The target is a cupin domain-containing protein from an unclassified *Cyanobium*, and the binder is a nanobody of 113 residues. The site poses a mixed chemical problem. Three arginines on the target's strands, Arg62, Arg64 and Arg82, call for negative charge, yet the target's own acids, Asp136 and Glu141, lie close by and would repel it. Beside them is a nonpolar patch of Val41, Leu66 and Ile74, bordered by loops that offer backbone groups. A binder must therefore place acids precisely and cover the patch with nonpolar side chains.

Both the structures and the binding effects described here are computed predictions; none has been measured, and whether any of these designs really binds is unknown. Residues are numbered sequentially along each chain.

Target sequence: MLVLVAYGAPGLSHPQPAVVPPQEQLNHGQQVTVTKGVLAVKRLGGQPLGPDFPTLRGRELRLRELTIAPGGSIALHRHDQRPGVAYVLEGTMTERRGPGFVPQVIHTGEAAFEGSGVSHWWRNEGTTPARALVVDIVPLETP

Starting binder sequence: DVQLQASGGGSVQAGGSLRLSCVASQNLLSLDEIGWYRQVPGSQRERVALIEDGITFYAGSVEGRFTISRDNAKNSIYLQMNNLKPEDSAVYYCRAERNKFYWGQGTQVTVSS

Predicted starting complex, target first:
Amino acid sequence: MLVLVAYGAPGLSHPQPAVVPPQEQLNHGQQVTVTKGVLAVKRLGGQPLGPDFPTLRGRELRLRELTIAPGGSIALHRHDQRPGVAYVLEGTMTERRGPGFVPQVIHTGEAAFEGSGVSHWWRNEGTTPARALVVDIVPLETP
Amino acid sequence: DVQLQASGGGSVQAGGSLRLSCVASQNLLSLDEIGWYRQVPGSQRERVALIEDGITFYAGSVEGRFTISRDNAKNSIYLQMNNLKPEDSAVYYCRAERNKFYWGQGTQVTVSS
């Protein structure tokens, strides 16, 4: 008489499929809070901005080079008053940027721009060291 | 503006340990940099340890003995100081960066030989 055979009733049969392990769900929702495997942070230079740009008095345009070991991570942090960019010179870095913290792989030759309010953490999920340039505008230590 | 309250200083014998705390008036994630400085009378404040862009830095004189850490839920950073030496005696200050640098009140650390 009525034949309602499971034609197109997907997922309803599980009963809780273990497709996504609890550990993966926890990792997806948890942010890295400990920095590990930062092999080098080199300050390559800086330019005080005030002499040429009065509205940027007390600020410096700074260039650094970072080297991150395979499996290394940079803990969650936020950029409120430091506009900047990270450019990958070698290897890859995975950025997880809020509010969703979806992973985004930044490859050699690519950049991640850091506007006000950006929250993120990073991991070198590759098998070789990653090198990146970081350019930012930061407060001068000596005004 | 950012307000910082440092605590945990005290007197210990050489080889001892202390843990300093600094509570910030706002979420640590809103701070581009936060860390510890120290000053001996007659000298300039010197950097001891800091967290900048999620990366930790230590002065060479304290590396391996001191550990900076943070607890975002408590808006706090800590400085675990192990194997203390008389030359570690100083007033310790926390400093934070937002749009400029903000300083907390100091906490005295005294290490006796």

In the starting model, the binder's CDR2 supplies Glu52 and Asp53 to the arginines and Ile55 and Phe57 to the patch. CDR1 adds Asp32 and Glu33, and CDR3 adds Arg95, Glu97 and Phe101. This design is the first reference. Each step is compared with the current reference, which is replaced only when a variant is predicted to bind better.

### Step 1: positions 32, 53, 98 and 99

The substitutions are aspartate 32 to glutamine, aspartate 53 to tryptophan, arginine 98 to methionine and asparagine 99 to phenylalanine. Binding to the target is examined for the combined variant, and the predicted result is near parity with the reference, which stays. Asp53 had paired with the target's Arg64 and Arg82; Trp53 instead lies against Thr35, Val38, Val41, Arg64 and Leu66. Gln32 keeps only a hydrogen bond to Arg82, and Phe99 rests on Arg78. The binder also sits differently. New nonpolar contact may offset the lost charge pairing, but four changes together cannot be separated.

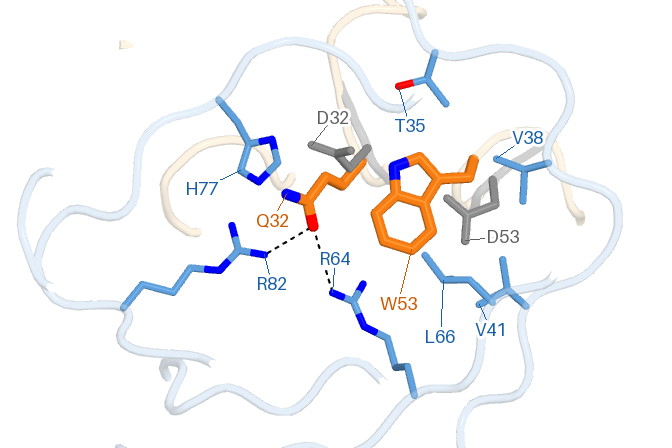
Aspartate 53 to tryptophan and aspartate 32 to glutamine, with the old binder (gray side chains) laid onto the new pose (orange) near the target's Thr35, Val38, Val41, Arg64, Leu66, His77 and Arg82 (blue). In every panel, a dashed line is a polar contact in that particular model; only those that persist from model to model count as bonds in the text.

### Step 2: position 30

Serine 30 to histidine, in CDR1. Predicted call: no real difference, so the reference stays. Ser30 makes only slight contact with the target's Arg78 and Asp80. His30 is modelled hydrogen bonding to both and lying against Arg78, yet these added contacts bring no predicted gain. The contacts alone do not explain why.

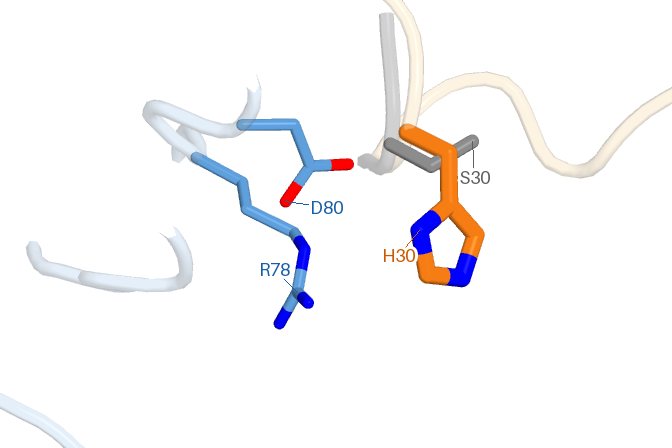
Serine 30 to histidine, beside the target's Arg78 and Asp80.

### Step 3: position 54

If glycine 54 in CDR2 is changed to tyrosine, binding to the target is predicted to be poorer, and the reference stays. Gly54 gives a backbone hydrogen bond to the target's Thr35. The model does not place Tyr54 reliably, so its contacts cannot be described. Glycine has no side chain, and a likely reason is that a large ring is hard to fit here.

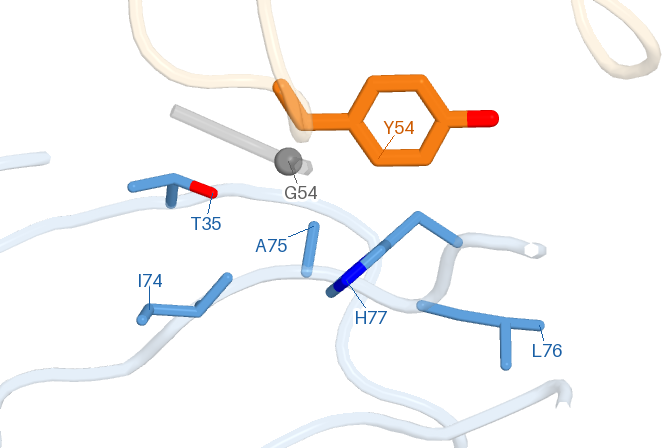
Glycine 54 to tyrosine, near the target's Thr35, Ile74, Ala75, Leu76 and His77.

### Step 4: position 33

Predicted outcome of glutamate 33 to serine, in CDR1: it stabilizes the complex with the target, and the variant becomes the reference. Glu33 formed a salt bridge with the target's Arg82 but also stood near the acid Glu141. Ser33 has only a light contact with Arg82. Contacts made by the binder's Leu29, Asp53 and Arg70 disappear as well, so the gain comes despite fewer contacts. Relief of repulsion from Glu141 may be the reason.

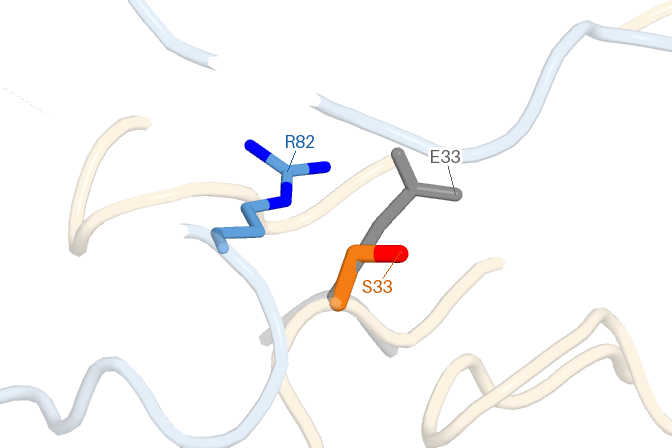
Glutamate 33 to serine, facing the target's Arg82.

### Step 5: positions 30 and 52

Serine 30 to glutamate and glutamate 52 to tryptophan are made together. Binding to the target is examined for the pair, and the predicted result is a large loss relative to the reference, which stays. Glu52, in CDR2, had formed salt bridges with the target's Arg62, Arg64 and Arg82. Neither new side chain is placed reliably by the model. Tryptophan has no charge to offer three arginines, which may contribute, but the pair does not show how the loss divides.

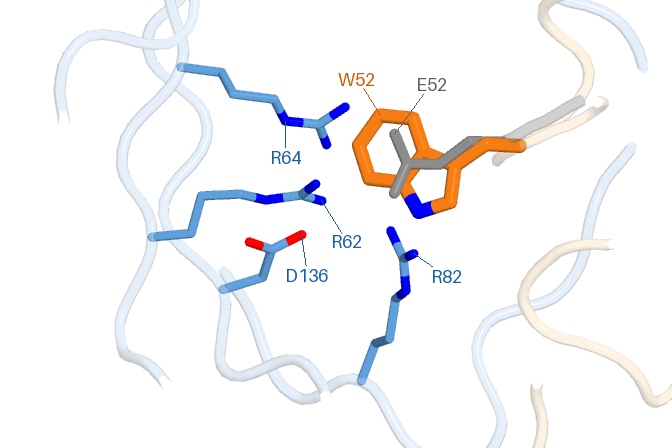
Glutamate 52 to tryptophan, laid onto the earlier design's pose, near the target's Arg62, Arg64, Arg82 and Asp136.

### Step 6: position 56

Threonine 56 to proline, in CDR2. Predicted call: better, and Pro56 is carried forward in the new reference. Thr56 had no steady contact with the target, whereas Pro56 rests against the target's Thr35. The binder shifts: Leu29 regains its contact with Leu76, and Tyr37 hydrogen bonds to Glu141, while Asp53 trades Arg82 for Arg62. Proline's nonpolar ring probably suits this spot, though the shift may matter as much.

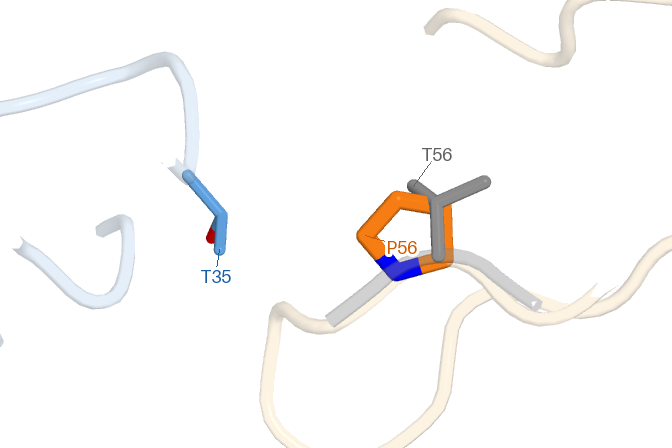
Threonine 56 to proline, against the target's Thr35.

### Step 7: position 33

If serine 33 is changed to tryptophan, binding to the target is predicted to be poorer, and the reference keeps Ser33. Despite its size, Trp33 has only light contact with the target's Arg82 and Glu141. The binder's neighboring Asp32 also loses its packing against Gln81. The bulk of tryptophan may disturb CDR1 without earning contact in return.

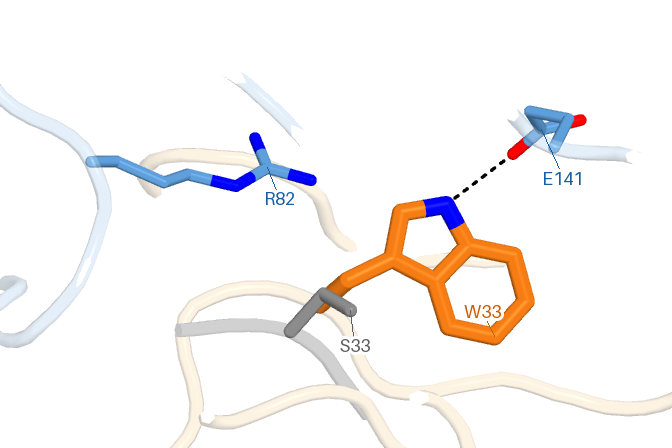
Serine 33 to tryptophan, near the target's Arg82 and Glu141.

### Step 8: position 52

Predicted outcome of glutamate 52 to glutamine: it destabilizes the complex with the target, so Glu52 stays in the reference. The salt bridges to the target's Arg62, Arg64 and Arg82 give way to one hydrogen bond with Arg64. The binder's Asp32 and Asp53 both gain salt bridges with Arg82, but this does not rescue the prediction. Glutamine is nearly the same size as glutamate, so the missing charge is the likely cause.

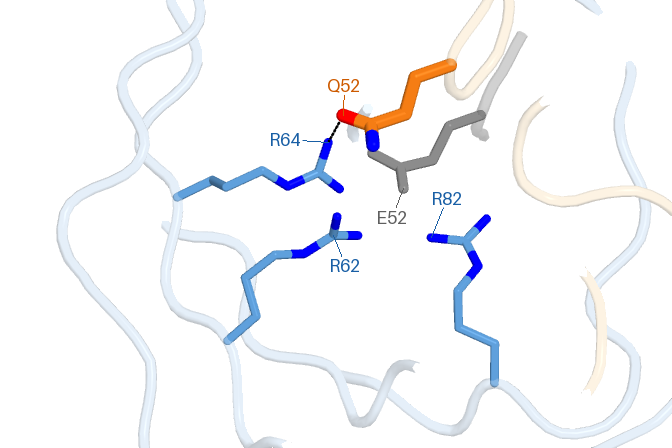
Glutamate 52 to glutamine, among the target's Arg62, Arg64 and Arg82.

### Step 9: positions 34 and 57

The substitutions are isoleucine 34 to methionine, in CDR1, and phenylalanine 57 to lysine, in CDR2. Binding to the target is examined for the pair, and the predicted result is a gain over the reference; both are carried forward. Neither residue 34 side chain steadily touches the target. Phe57 had rested on the target's Val41, while Lys57 places a positive charge near Arg62, and Ile55 loses contact with Val41. The contacts do not explain the gain, and neither substitution can claim it.

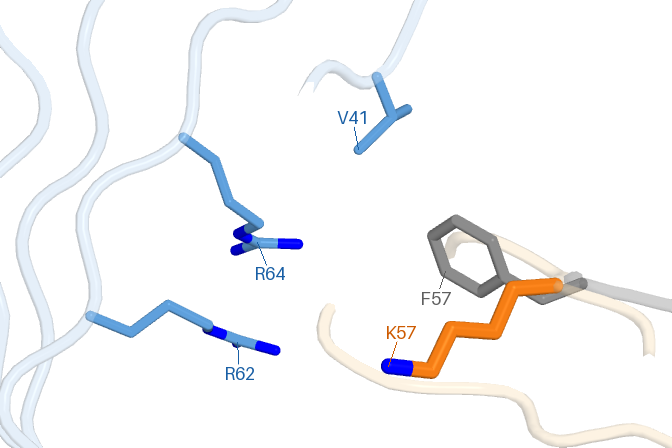
Phenylalanine 57 to lysine, near the target's Val41, Arg62 and Arg64.

### Step 10: position 30

Serine 30 to histidine, now tried in the newer reference. Predicted call: no real difference, and Ser30 stays. Both side chains have only light contact with the target's Arg78 and Asp80, which fits the even result.

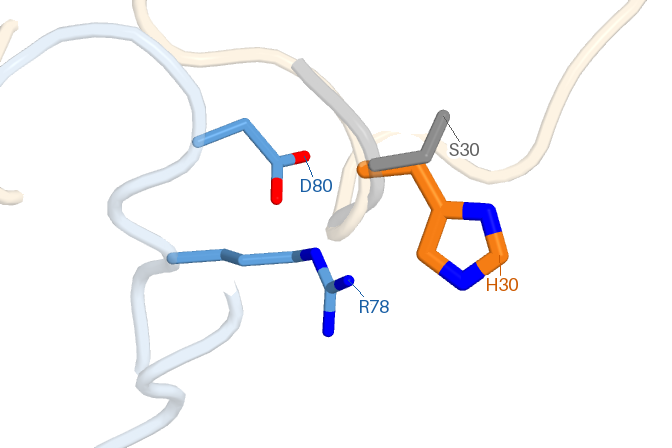
Serine 30 to histidine in the newer reference, beside the target's Arg78 and Asp80.

### Step 11: positions 28, 30, 31 and 57

If leucine 28 becomes isoleucine, serine 30 histidine, leucine 31 phenylalanine and lysine 57 leucine, binding to the target is predicted to be better, and all four enter the reference. Leu57 replaces a charge near the target's Arg62 with packing on Pro10 and Val41. His30 lies against Arg78, residue 31 still touches it only lightly, and residue 28 has no steady contact. The binder's Tyr58 now pairs backbone to backbone with Gly11 and packs on Ser13, as does Glu63. A nonpolar side chain at 57 plausibly helps, but the four are not tested apart.

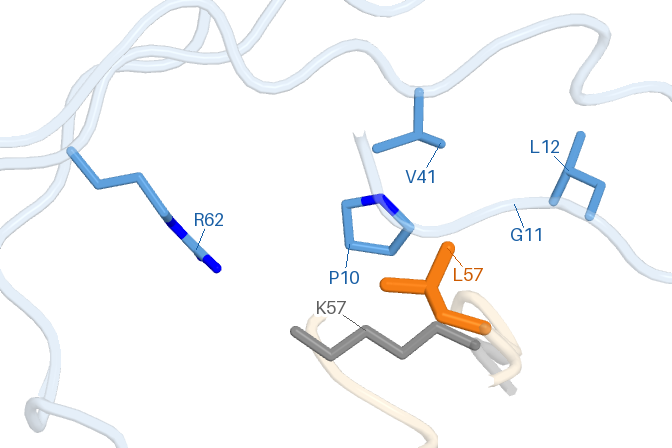
Lysine 57 to leucine, near the target's Pro10, Gly11, Leu12, Val41 and Arg62.

### Step 12: position 52

Predicted outcome of glutamate 52 to tryptophan, this time alone: it strongly destabilizes the complex with the target, and Glu52 stays. Trp52 lies against the target's Arg62 and Arg82 but gives up all three salt bridges. The binder shifts, and Pro56 and Leu57 lose their contacts with Thr35 and Val41. Contact with an uncharged ring appears not to replace a negative charge.

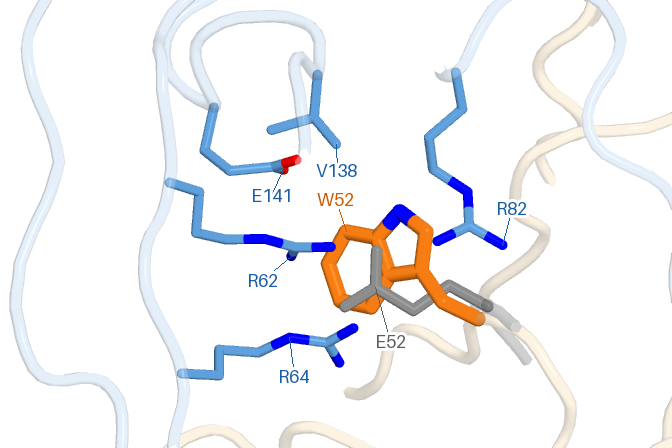
Glutamate 52 to tryptophan, near the target's Arg62, Arg64, Arg82, Val138 and Glu141.

### Step 13: positions 30 and 55

The substitutions are histidine 30 to lysine and isoleucine 55 to tryptophan. Binding to the target is examined for the pair, and the predicted result is a large loss relative to the reference, which stays. Ile55, in CDR2, packs on the target's Val41, Leu66 and Ile74; Trp55 keeps Val41 but turns to Thr35 and Val38. Lys30 has only light contact with Arg78, another positive residue. Arg47, Pro56 and Leu57 in the binder also lose contacts. Tryptophan may be too large for the space isoleucine fills, though Lys30 may share the blame.

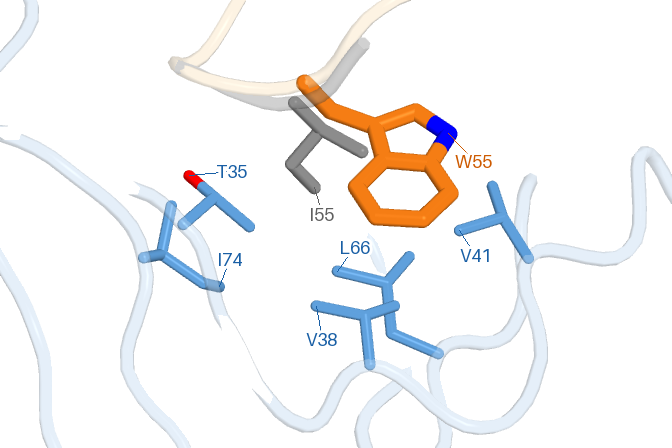
Isoleucine 55 to tryptophan, near the target's Thr35, Val38, Val41, Leu66 and Ile74.

### Step 14: positions 54, 56, 57 and 58

Glycine 54 to valine, proline 56 to alanine, leucine 57 to lysine and tyrosine 58 to proline. Predicted call for the set: worse, and the reference stays. Val54 gains packing on the target's Val41 and Ile74 but loses the backbone hydrogen bond to Thr35. Ala56, Lys57 and Pro58 have no steady contact, where their predecessors reached Thr35, Pro10, Val41 and the loop from Gly11 to Ser13. The loss of nonpolar contact probably contributes, without showing which change matters most.

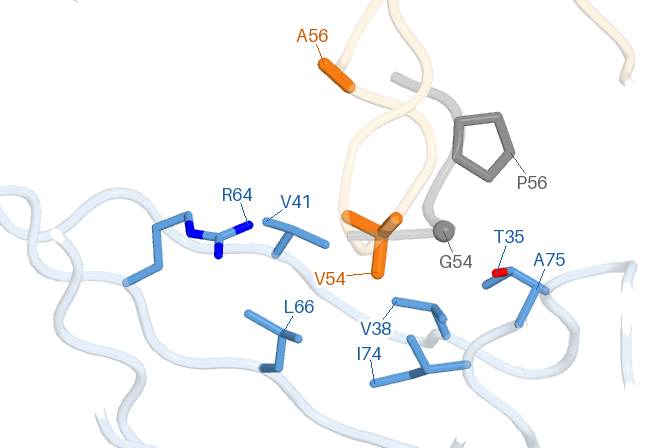
Glycine 54 to valine and proline 56 to alanine, near the target's Thr35, Val38, Val41, Arg64, Leu66, Ile74 and Ala75.

### Step 15: positions 53 and 54

If aspartate 53 becomes glutamate and glycine 54 isoleucine, binding to the target is predicted to be poorer, and the reference stays. Glu53 keeps the salt bridge with the target's Arg64 but loses the backbone hydrogen bond to His77. Ile54 keeps its backbone bond to Thr35 and packs on Val38, Leu66 and Ile74. Meanwhile the binder shifts, and Arg47, Ile55 and Pro56 each lose a contact. The added bulk may displace the loop, but the two substitutions are not separated.

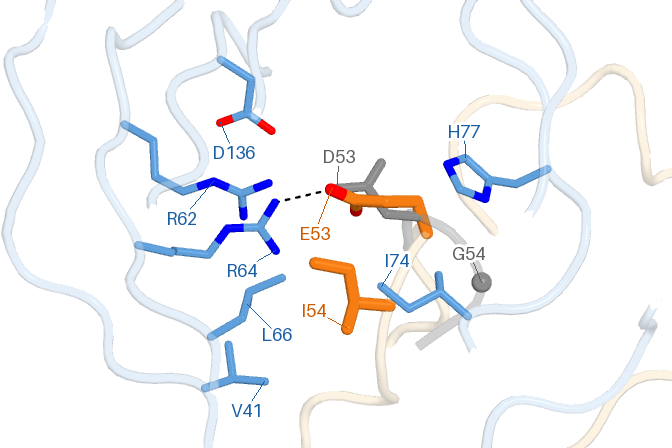
Aspartate 53 to glutamate and glycine 54 to isoleucine, near the target's Val41, Arg62, Arg64, Leu66, Ile74, His77 and Asp136.

### Step 16: position 52

Predicted outcome of glutamate 52 to tyrosine: it strongly destabilizes the complex with the target, and the reference stays. Tyr52 rests on the target's Arg62, Arg82 and Val138, but the salt bridges are gone. Leu57 and Tyr58 in the binder also lose contacts. As with other uncharged side chains here, the lack of negative charge is the likely reason.

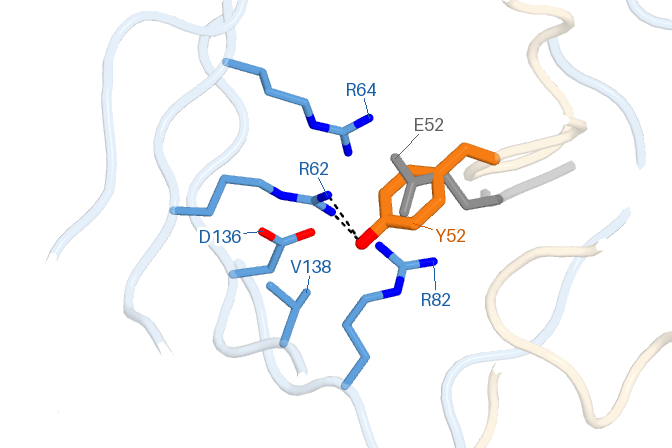
Glutamate 52 to tyrosine, near the target's Arg62, Arg64, Arg82, Asp136 and Val138.

### Step 17: position 101

Phenylalanine 101 to histidine, in CDR3. Binding to the target is examined for this variant, and the predicted result is a loss relative to the reference, which stays. Phe101 packs on the target's Pro139, while His101 has only slight contact with it. Tyr58 also loses its contacts with Gly11 and Ser13. Histidine is more polar, and probably a poorer partner for proline.

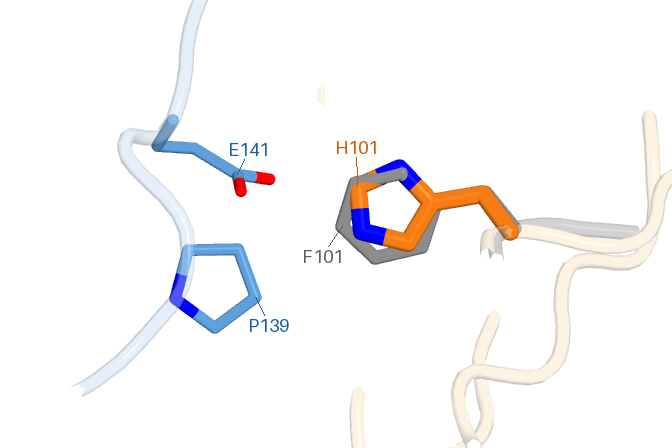
Phenylalanine 101 to histidine, near the target's Pro139 and Glu141.

### Step 18: position 32

Aspartate 32 to tryptophan, in CDR1. Predicted call: far worse, and the reference stays. The side chain of Asp32 hydrogen bonds to the backbone of the target's Asp80, Gln81 and Arg82. Trp32 instead packs on Arg82, Val138 and Pro139. Asp53 gains salt bridges with Arg62 and Arg82, but Glu52 loses its own with Arg82. Tryptophan probably cannot replace the small acid's polar contacts.

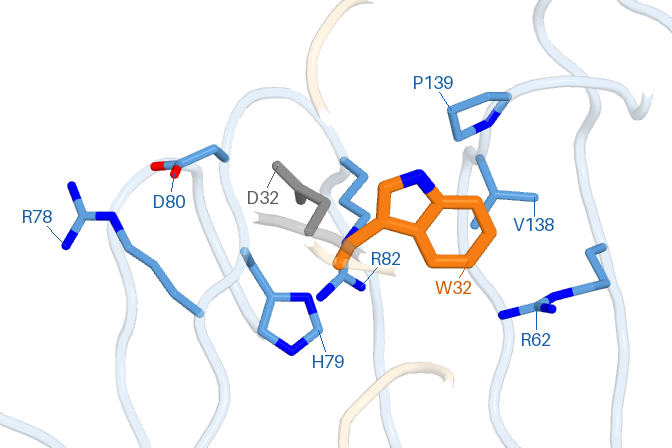
Aspartate 32 to tryptophan, near the target's Arg62, Arg78, His79, Asp80, Arg82, Val138 and Pro139.

### The resulting design

The best design is the reference set at step 11. It differs from the start by Ile28, His30, Phe31, Ser33, Met34, Pro56 and Leu57, and is predicted to bind far better.

Final binder sequence: DVQLQASGGGSVQAGGSLRLSCVASQNILHFDSMGWYRQVPGSQRERVALIEDGIPLYAGSVEGRFTISRDNAKNSIYLQMNNLKPEDSAVYYCRAERNKFYWGQGTQVTVSS

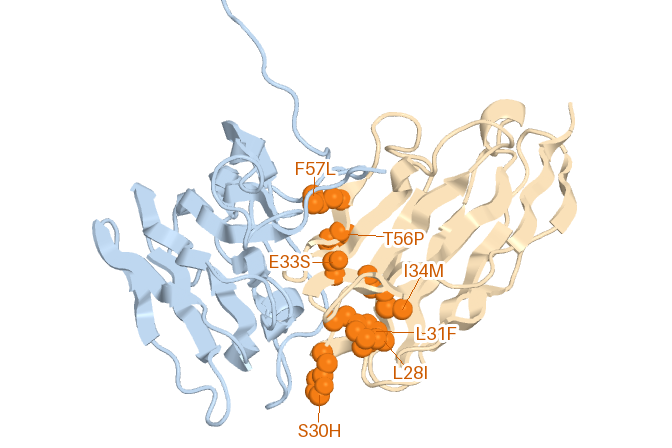
The whole final complex, with the target in pale blue, the binder in pale orange and the side chains that differ from the start as orange spheres.

### What this target wants from a binder

The predictions most clearly favor glutamate at position 52, facing Arg62, Arg64 and Arg82. Glutamine, tryptophan and tyrosine each cost binding when tried alone, so both the charge and its position seem to matter. Aspartate at 32 also looks valuable: tryptophan alone is far worse, although glutamine passes without loss in a group of four.

Not every acid helps. At 33, close to the target's Glu141, small, neutral serine is favored over both glutamate and tryptophan. At 53, aspartate remains the choice, but tentatively, because its replacements were tested only alongside other changes.

The rest of CDR2 favors compact, mostly nonpolar residues. Glycine suits 54, where tyrosine alone is worse and valine and isoleucine appear only in losing combinations. Isoleucine at 55 covers the nonpolar patch, proline at 56 meets Thr35, and leucine at 57 reaches Pro10 and Val41; of these, only the gain from proline is isolated. In CDR3, phenylalanine at 101 is favored over histidine against Pro139. Position 30 is tolerant, with serine and histidine predicted about equal.

What to avoid is trading Glu52 or Asp32 for a large aromatic, or crowding position 54. Several losing variants gain new contacts, so a contact added in one place does not make up for a key one lost elsewhere.